Mutating a nanobody against a thiol:disulfide interchange protein

The target was a thiol:disulfide interchange protein from Gammaproteobacteria: MRLPLLTGLFALLLTTLAAQAEPWVELAQPQPTRDPAKVEVIEFFWYGCPHCYDAEPHVAAWRKKQPAAVEFIRVPAIFNQRWAVLGRAYYAMQQLKLGEDVHKALFEAIHRDRKNLNDEASLTEFFAGQGVPREKFREAFNSFDVDGKLGRANQMTRAYGLEGVPTFIVNGKYRIDGTSAGSEAGMFTALDQLVAKELKAAK

The starting nanobody, numbered sequentially along its chain, was: QVQLVESGGGLVQSGDSLRLSCTASGRLYSNYIYGWYRQAPGKRRELVADIRRPDNIYYADSVKGRFTISRDNTKDTVYLQMNSLKPEDTAVYYCNASSMSRPLEYWGKGTQVTVSS

All structures, and every verdict on binding, were computed rather than measured.

The first design changed asparagine 31 to aspartate in CDR1 and isoleucine 57 to glycine in CDR2. The predicted consequence was stronger binding. Asp31 now brushed the target's His51, and Gly57 made a backbone hydrogen bond to the target's Asn116, which isoleucine had only grazed. Glycine's flexibility may have allowed that bond, though neither mutation was tested alone. Both entered the baseline, the best design so far.

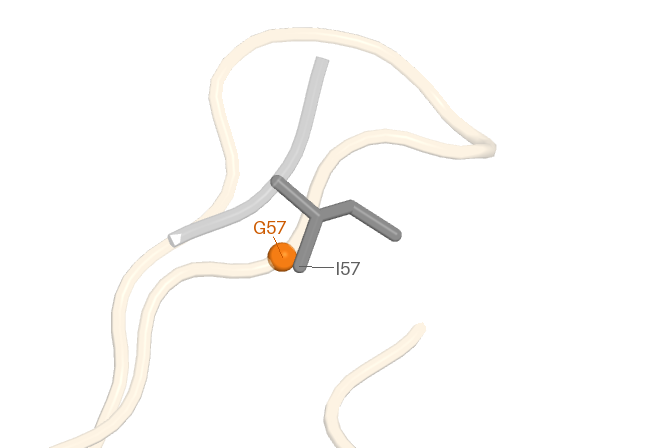
Isoleucine 57 to glycine, with no target residue near enough to draw; close-ups show old side chains gray, new ones orange and target residues blue. The close-ups each come from a single predicted structure, whose polar contacts are dashed; the text goes by what most predictions agree on, which may be fewer bonds.

Next came isoleucine 33 to glutamine, arginine 53 to tryptophan, methionine 100 to asparagine and proline 103 to isoleucine. What they did to predicted binding was weaken it greatly. No reliable pose emerged. Ile33 had rested against the target's Arg82, and Met100 against its Trp46 and Pro50, so polar replacements may have spoiled that packing.

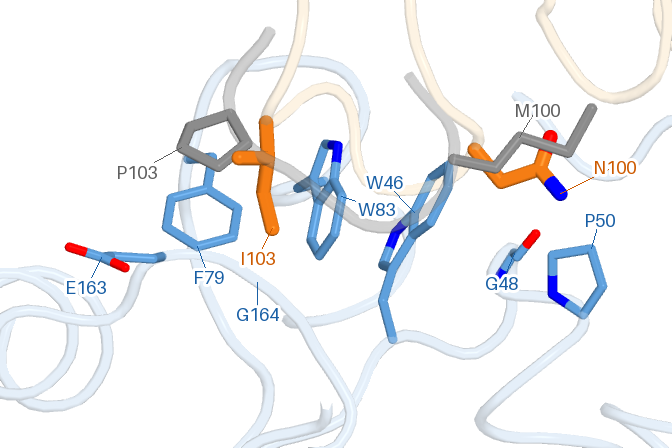
Methionine 100 to asparagine and proline 103 to isoleucine, overlaid on the earlier pose near target Trp46, Pro50, Phe79 and Glu163.

For proline 103 to arginine alone, in CDR3, the model suggested enhanced recognition of the target. Arg103 kept proline's packing against the target's Phe79 and Glu163 and added a hydrogen bond between its backbone and that of Glu163. Proline lacks a backbone NH and restricts the chain, so replacing it plausibly permitted this pairing, despite the like charge of the target's nearby Arg158. This became the baseline.

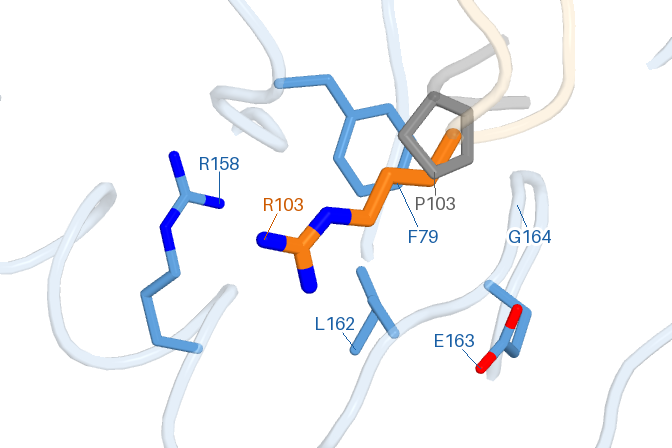
Proline 103 to arginine, near target Phe79, Arg158 and Glu163.

Introduced into CDR1, serine 30 to aspartate and isoleucine 33 to valine gave a predicted affinity that was badly compromised. Position 30 had no lasting contact before or after. Val33 lost isoleucine's hold on the target's Arg82, and the binder's Ser98 lost its hydrogen bond to the same residue, suggesting a loosened grip there.

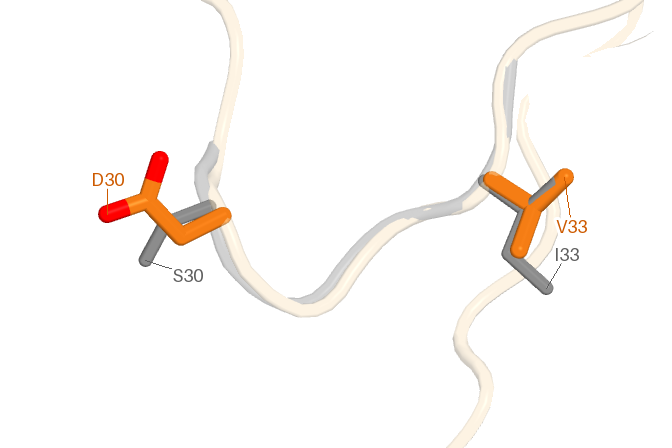
Isoleucine 33 to valine and serine 30 to aspartate, with the old binder overlaid on the new pose and no target residue close enough to draw.

The next design tried arginine 53 to glutamine, serine 98 to arginine, serine 101 to tyrosine and arginine 102 to proline; binding dropped steeply, per the model. The binder could not be placed with confidence. Ser101 had paired backbone to backbone with the target's Val165, and a bulky ring followed by a rigid proline may have distorted that stretch of CDR3.

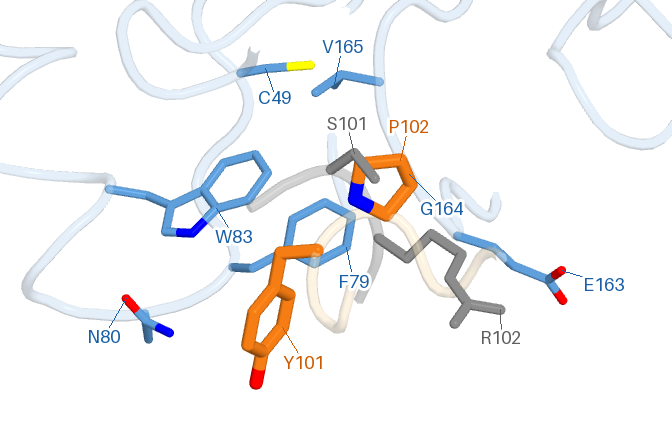
Serine 101 to tyrosine and arginine 102 to proline, near target Phe79, Trp83, Glu163 and Val165.

Then came isoleucine 33 to valine with arginine 53 to serine. The consequence was much weaker predicted binding, with no dependable pose. Both side chains became shorter where they had leaned on target arginines, Ile33 on Arg82 and Arg53 on Arg114. Any relief from the like charges of the latter pair was apparently not enough.

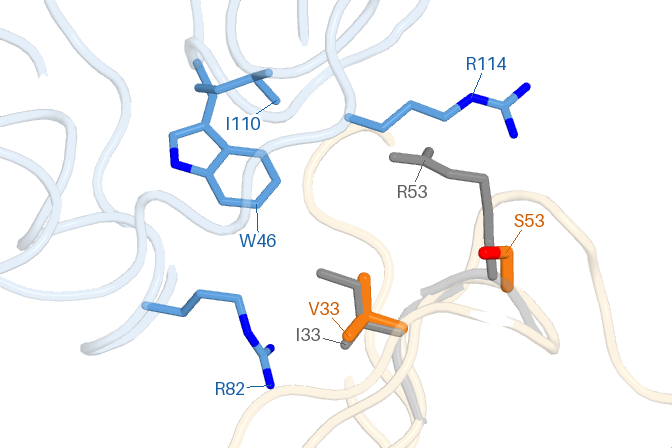
Isoleucine 33 to valine and arginine 53 to serine, overlaid on the earlier pose near target Arg82 and Arg114.

Another design combined isoleucine 33 to valine, glycine 57 to proline, tyrosine 58 to tryptophan and methionine 100 to leucine. Their effect on computed binding was to weaken it severely, leaving the pose uncertain. Proline could have disrupted Gly57's backbone bond to the target's Asn116, and tryptophan might not reproduce Tyr58's hydrogen bond to the target's Asp119, but the four effects could not be separated.

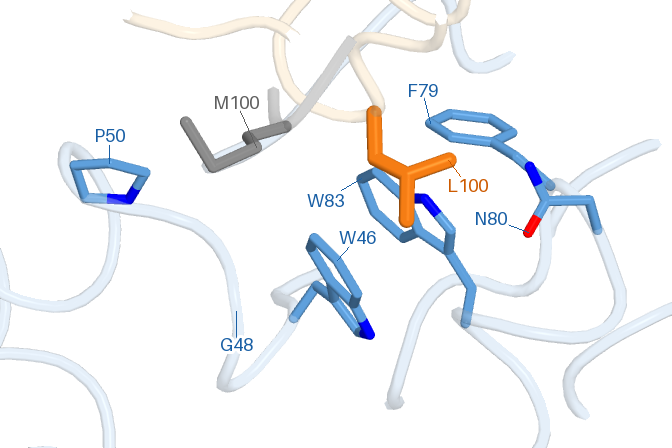
Methionine 100 to leucine, overlaid on the earlier pose near target Trp46, Pro50 and Trp83.

For aspartate 55 to serine with arginine 102 to glycine, the model suggested greatly hindered recognition. No convincing complex formed. Asp55 had only skimmed the target's Arg114, and Arg102 the target's surface around Phe79 and Glu163, so the contacts did not explain so large a loss.

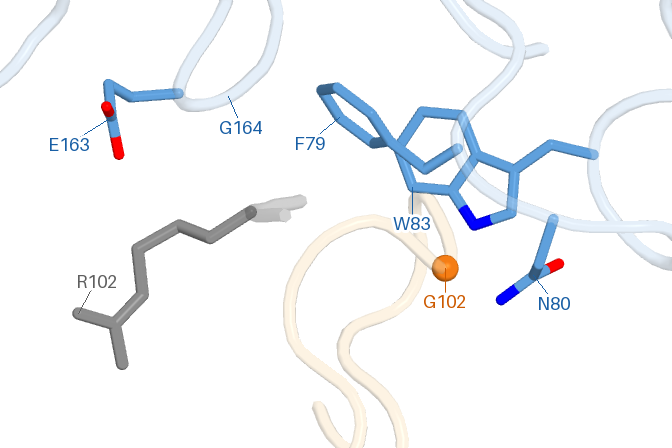
Arginine 102 to glycine, overlaid on the earlier pose near target Phe79, Trp83 and Glu163.

Introduced into CDR2, aspartate 50 to tyrosine and arginine 52 to leucine gave a far lower predicted affinity and no trustworthy pose. Arg52 had merely grazed the target's Ile110, but Asp50 had formed a salt bridge with its Arg82. A large, neutral tyrosine cannot replace that charge pair, which made it the likelier cause.

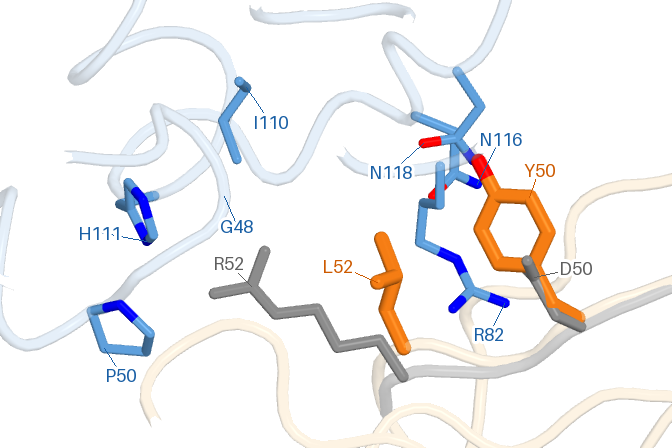
Arginine 52 to leucine and aspartate 50 to tyrosine, overlaid on the earlier pose near target Arg82 and Ile110.

With isoleucine 33 to valine, aspartate 50 to serine, arginine 53 to tyrosine and asparagine 56 to aspartate, binding fell sharply, per the model. The pose was again unresolved. Two partners of the target's Arg82, Ile33 and Asp50, changed at once. Aspartate also lacks the side-chain donor that Asn56 may have used in its hydrogen bonds to the target's Asn116 and Arg114 backbone.

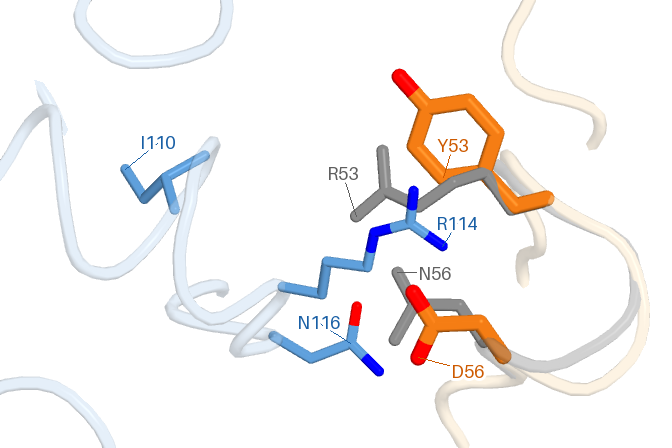
Arginine 53 to tyrosine and asparagine 56 to aspartate, overlaid on the earlier pose near target Ile110, Arg114 and Asn116.

In CDR3, the predicted consequence of serine 98 to arginine and serine 99 to histidine was roughly preserved binding. Position 99 still only brushed the target's Trp83. The binder's Tyr37 and position 98 lost hydrogen bonds to the target's Arg82, while Arg103 gained a salt bridge with the target's Glu163, and Arg52 a hydrogen bond to the target's Gly48 backbone. Gains and losses seemed to cancel, and the baseline stayed.

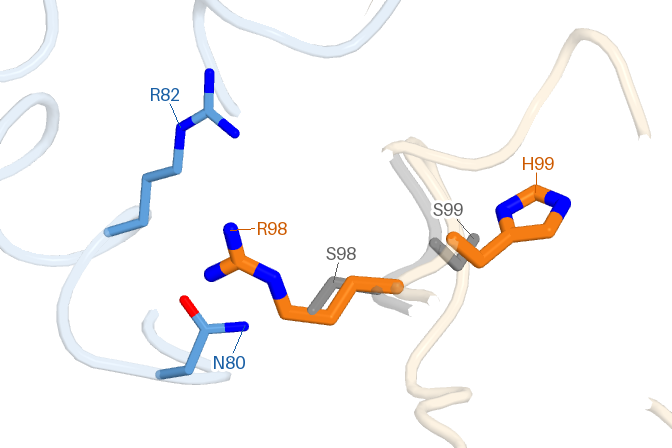
Serine 98 to arginine and serine 99 to histidine, near target Asn80 and Arg82.

Next were serine 30 to aspartate, arginine 52 to isoleucine, arginine 53 to glycine and arginine 103 to proline. What these did to modelled binding was reduce it greatly. Gly53 gave up the packing against the target's Arg114, and Ser98 lost its bond to the target's Arg82. Restoring proline removed the backbone bond to the target's Glu163, which probably contributed, given the earlier gain from the reverse mutation.

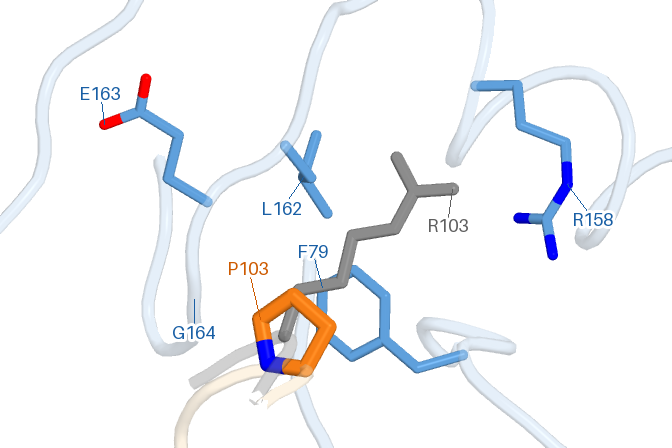
Arginine 103 to proline, near target Phe79, Arg158 and Glu163.

For isoleucine 33 to valine by itself, the model suggested far poorer recognition. It found no secure pose. Valine is just one carbon smaller, so packing against the target's Arg82 apparently needed isoleucine's full reach. This mutation could have been enough to sink each earlier design that carried it, so those designs said little about their other mutations.

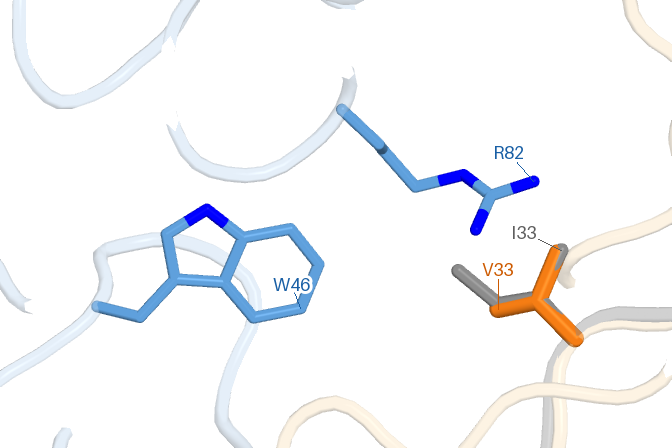
Isoleucine 33 to valine, overlaid on the earlier pose near target Trp46 and Arg82.

Introduced alone, methionine 100 to valine gave an expected affinity that was severely reduced, with no well-defined complex. Methionine's long, flexible side chain had lain against the target's Trp46 and Pro50. Valine is also hydrophobic, but it is short and branches near the backbone, so it probably could not reach those rings.

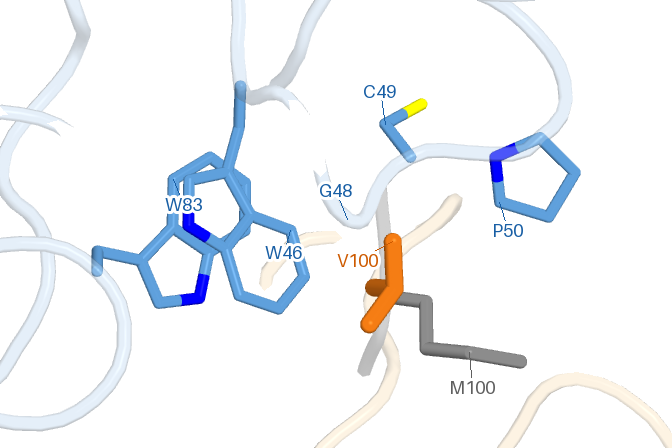
Methionine 100 to valine, overlaid on the earlier pose near target Trp46, Cys49, Pro50 and Trp83.

The next design tried serine 30 to aspartate, arginine 52 to threonine, arginine 53 to glycine and proline 54 to serine; binding rose, per the model. The pose shifted. Thr52 and Ile33 now packed against the target's Trp46, with Ile33 leaving the target's Arg82, and Asp31 gained packing and a hydrogen bond with the target's His51. Asp30, Gly53 and Ser54 made only light contacts.

A less bulky, more flexible CDR2, with no arginine at 53 facing the target's Arg114, may have let the binder resettle. Yet Asp30 and Gly53 had also appeared together in a much poorer design, so the credit went to the combination. All four mutations entered the baseline.

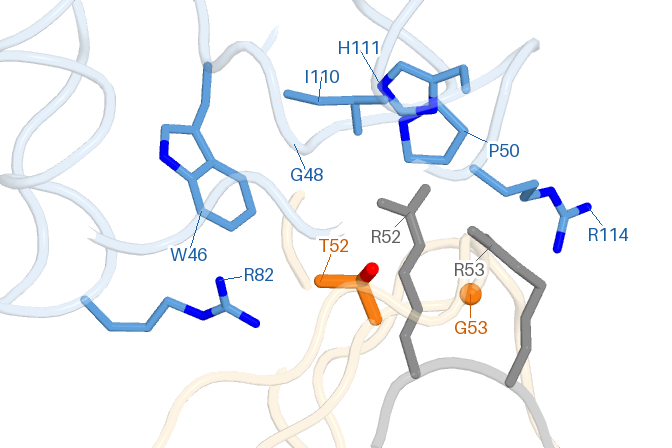
Arginine 52 to threonine and arginine 53 to glycine, near target Trp46, Ile110 and Arg114.

Then came aspartate 50 to isoleucine and serine 101 to aspartate. The computed consequence was much weaker binding, without a credible pose. Isoleucine could not keep the salt bridge to the target's Arg82, and Asp101 put a negative charge where serine had brushed the target's Glu163. Either could have hurt.

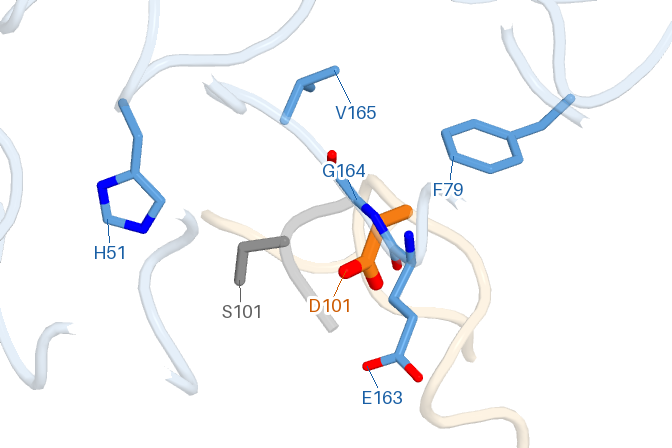
Serine 101 to aspartate, overlaid on the earlier pose near target His51, Glu163 and Val165.

What aspartate 31 to isoleucine did to predicted binding was weaken it greatly. The nonpolar side chain lost both the hydrogen bond and the packing with the target's His51. The pose moved, taking Ile33 off the target's Trp46 and Trp83, and Met100 off its Pro50. New contacts with the target's Glu163 did not compensate, suggesting that Asp31 had helped hold the whole binder in position.

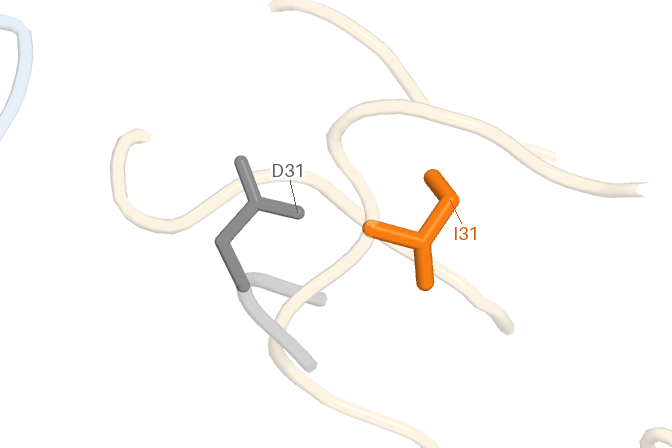
Aspartate 31 to isoleucine, with the old binder overlaid on the new pose and no target residue close enough to draw.

The best design overall thus carried Asp30, Asp31, Thr52, Gly53, Ser54, Gly57 and Arg103. It was predicted to bind far better than the starting nanobody, through a confidently modelled interface, and its sequence was: QVQLVESGGGLVQSGDSLRLSCTASGRLYDDYIYGWYRQAPGKRRELVADITGSDNGYYADSVKGRFTISRDNTKDTVYLQMNSLKPEDTAVYYCNASSMSRRLEYWGKGTQVTVSS

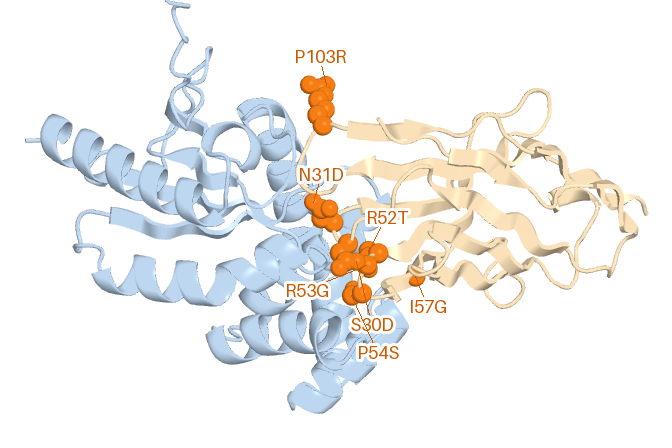
The whole final complex, with the target pale blue, the binder pale orange and side chains that differ from the start as orange spheres.

So what did this target want from a binder? The predictions favored hydrophobic side chains with enough reach at two positions: Ile33, which ended against the target's Trp46 and Trp83, and Met100, against those same rings and the target's Cys49 and Pro50. The binder's small Thr52 joined this patch. They also favored a hydrogen-bonding partner for the target's His51, supplied by Asp31, and backbones free to pair: Gly57 with the target's Asn116 and Asn118, Met100 with its Val165, and Arg103 with its Glu163.

Complementary charges completed the modelled interface, although none of these pairs was tested alone. The binder's Asp50, Asp55 and Lys64 met the target's Arg82, Arg114 and Asp119, respectively, and the binder's Asn56 and Tyr58 also held Arg82. In the binder, the predictions argued most directly against valine at 33 or 100, isoleucine at 31 and proline at 103, and more tentatively against giving up the negative charge at 50.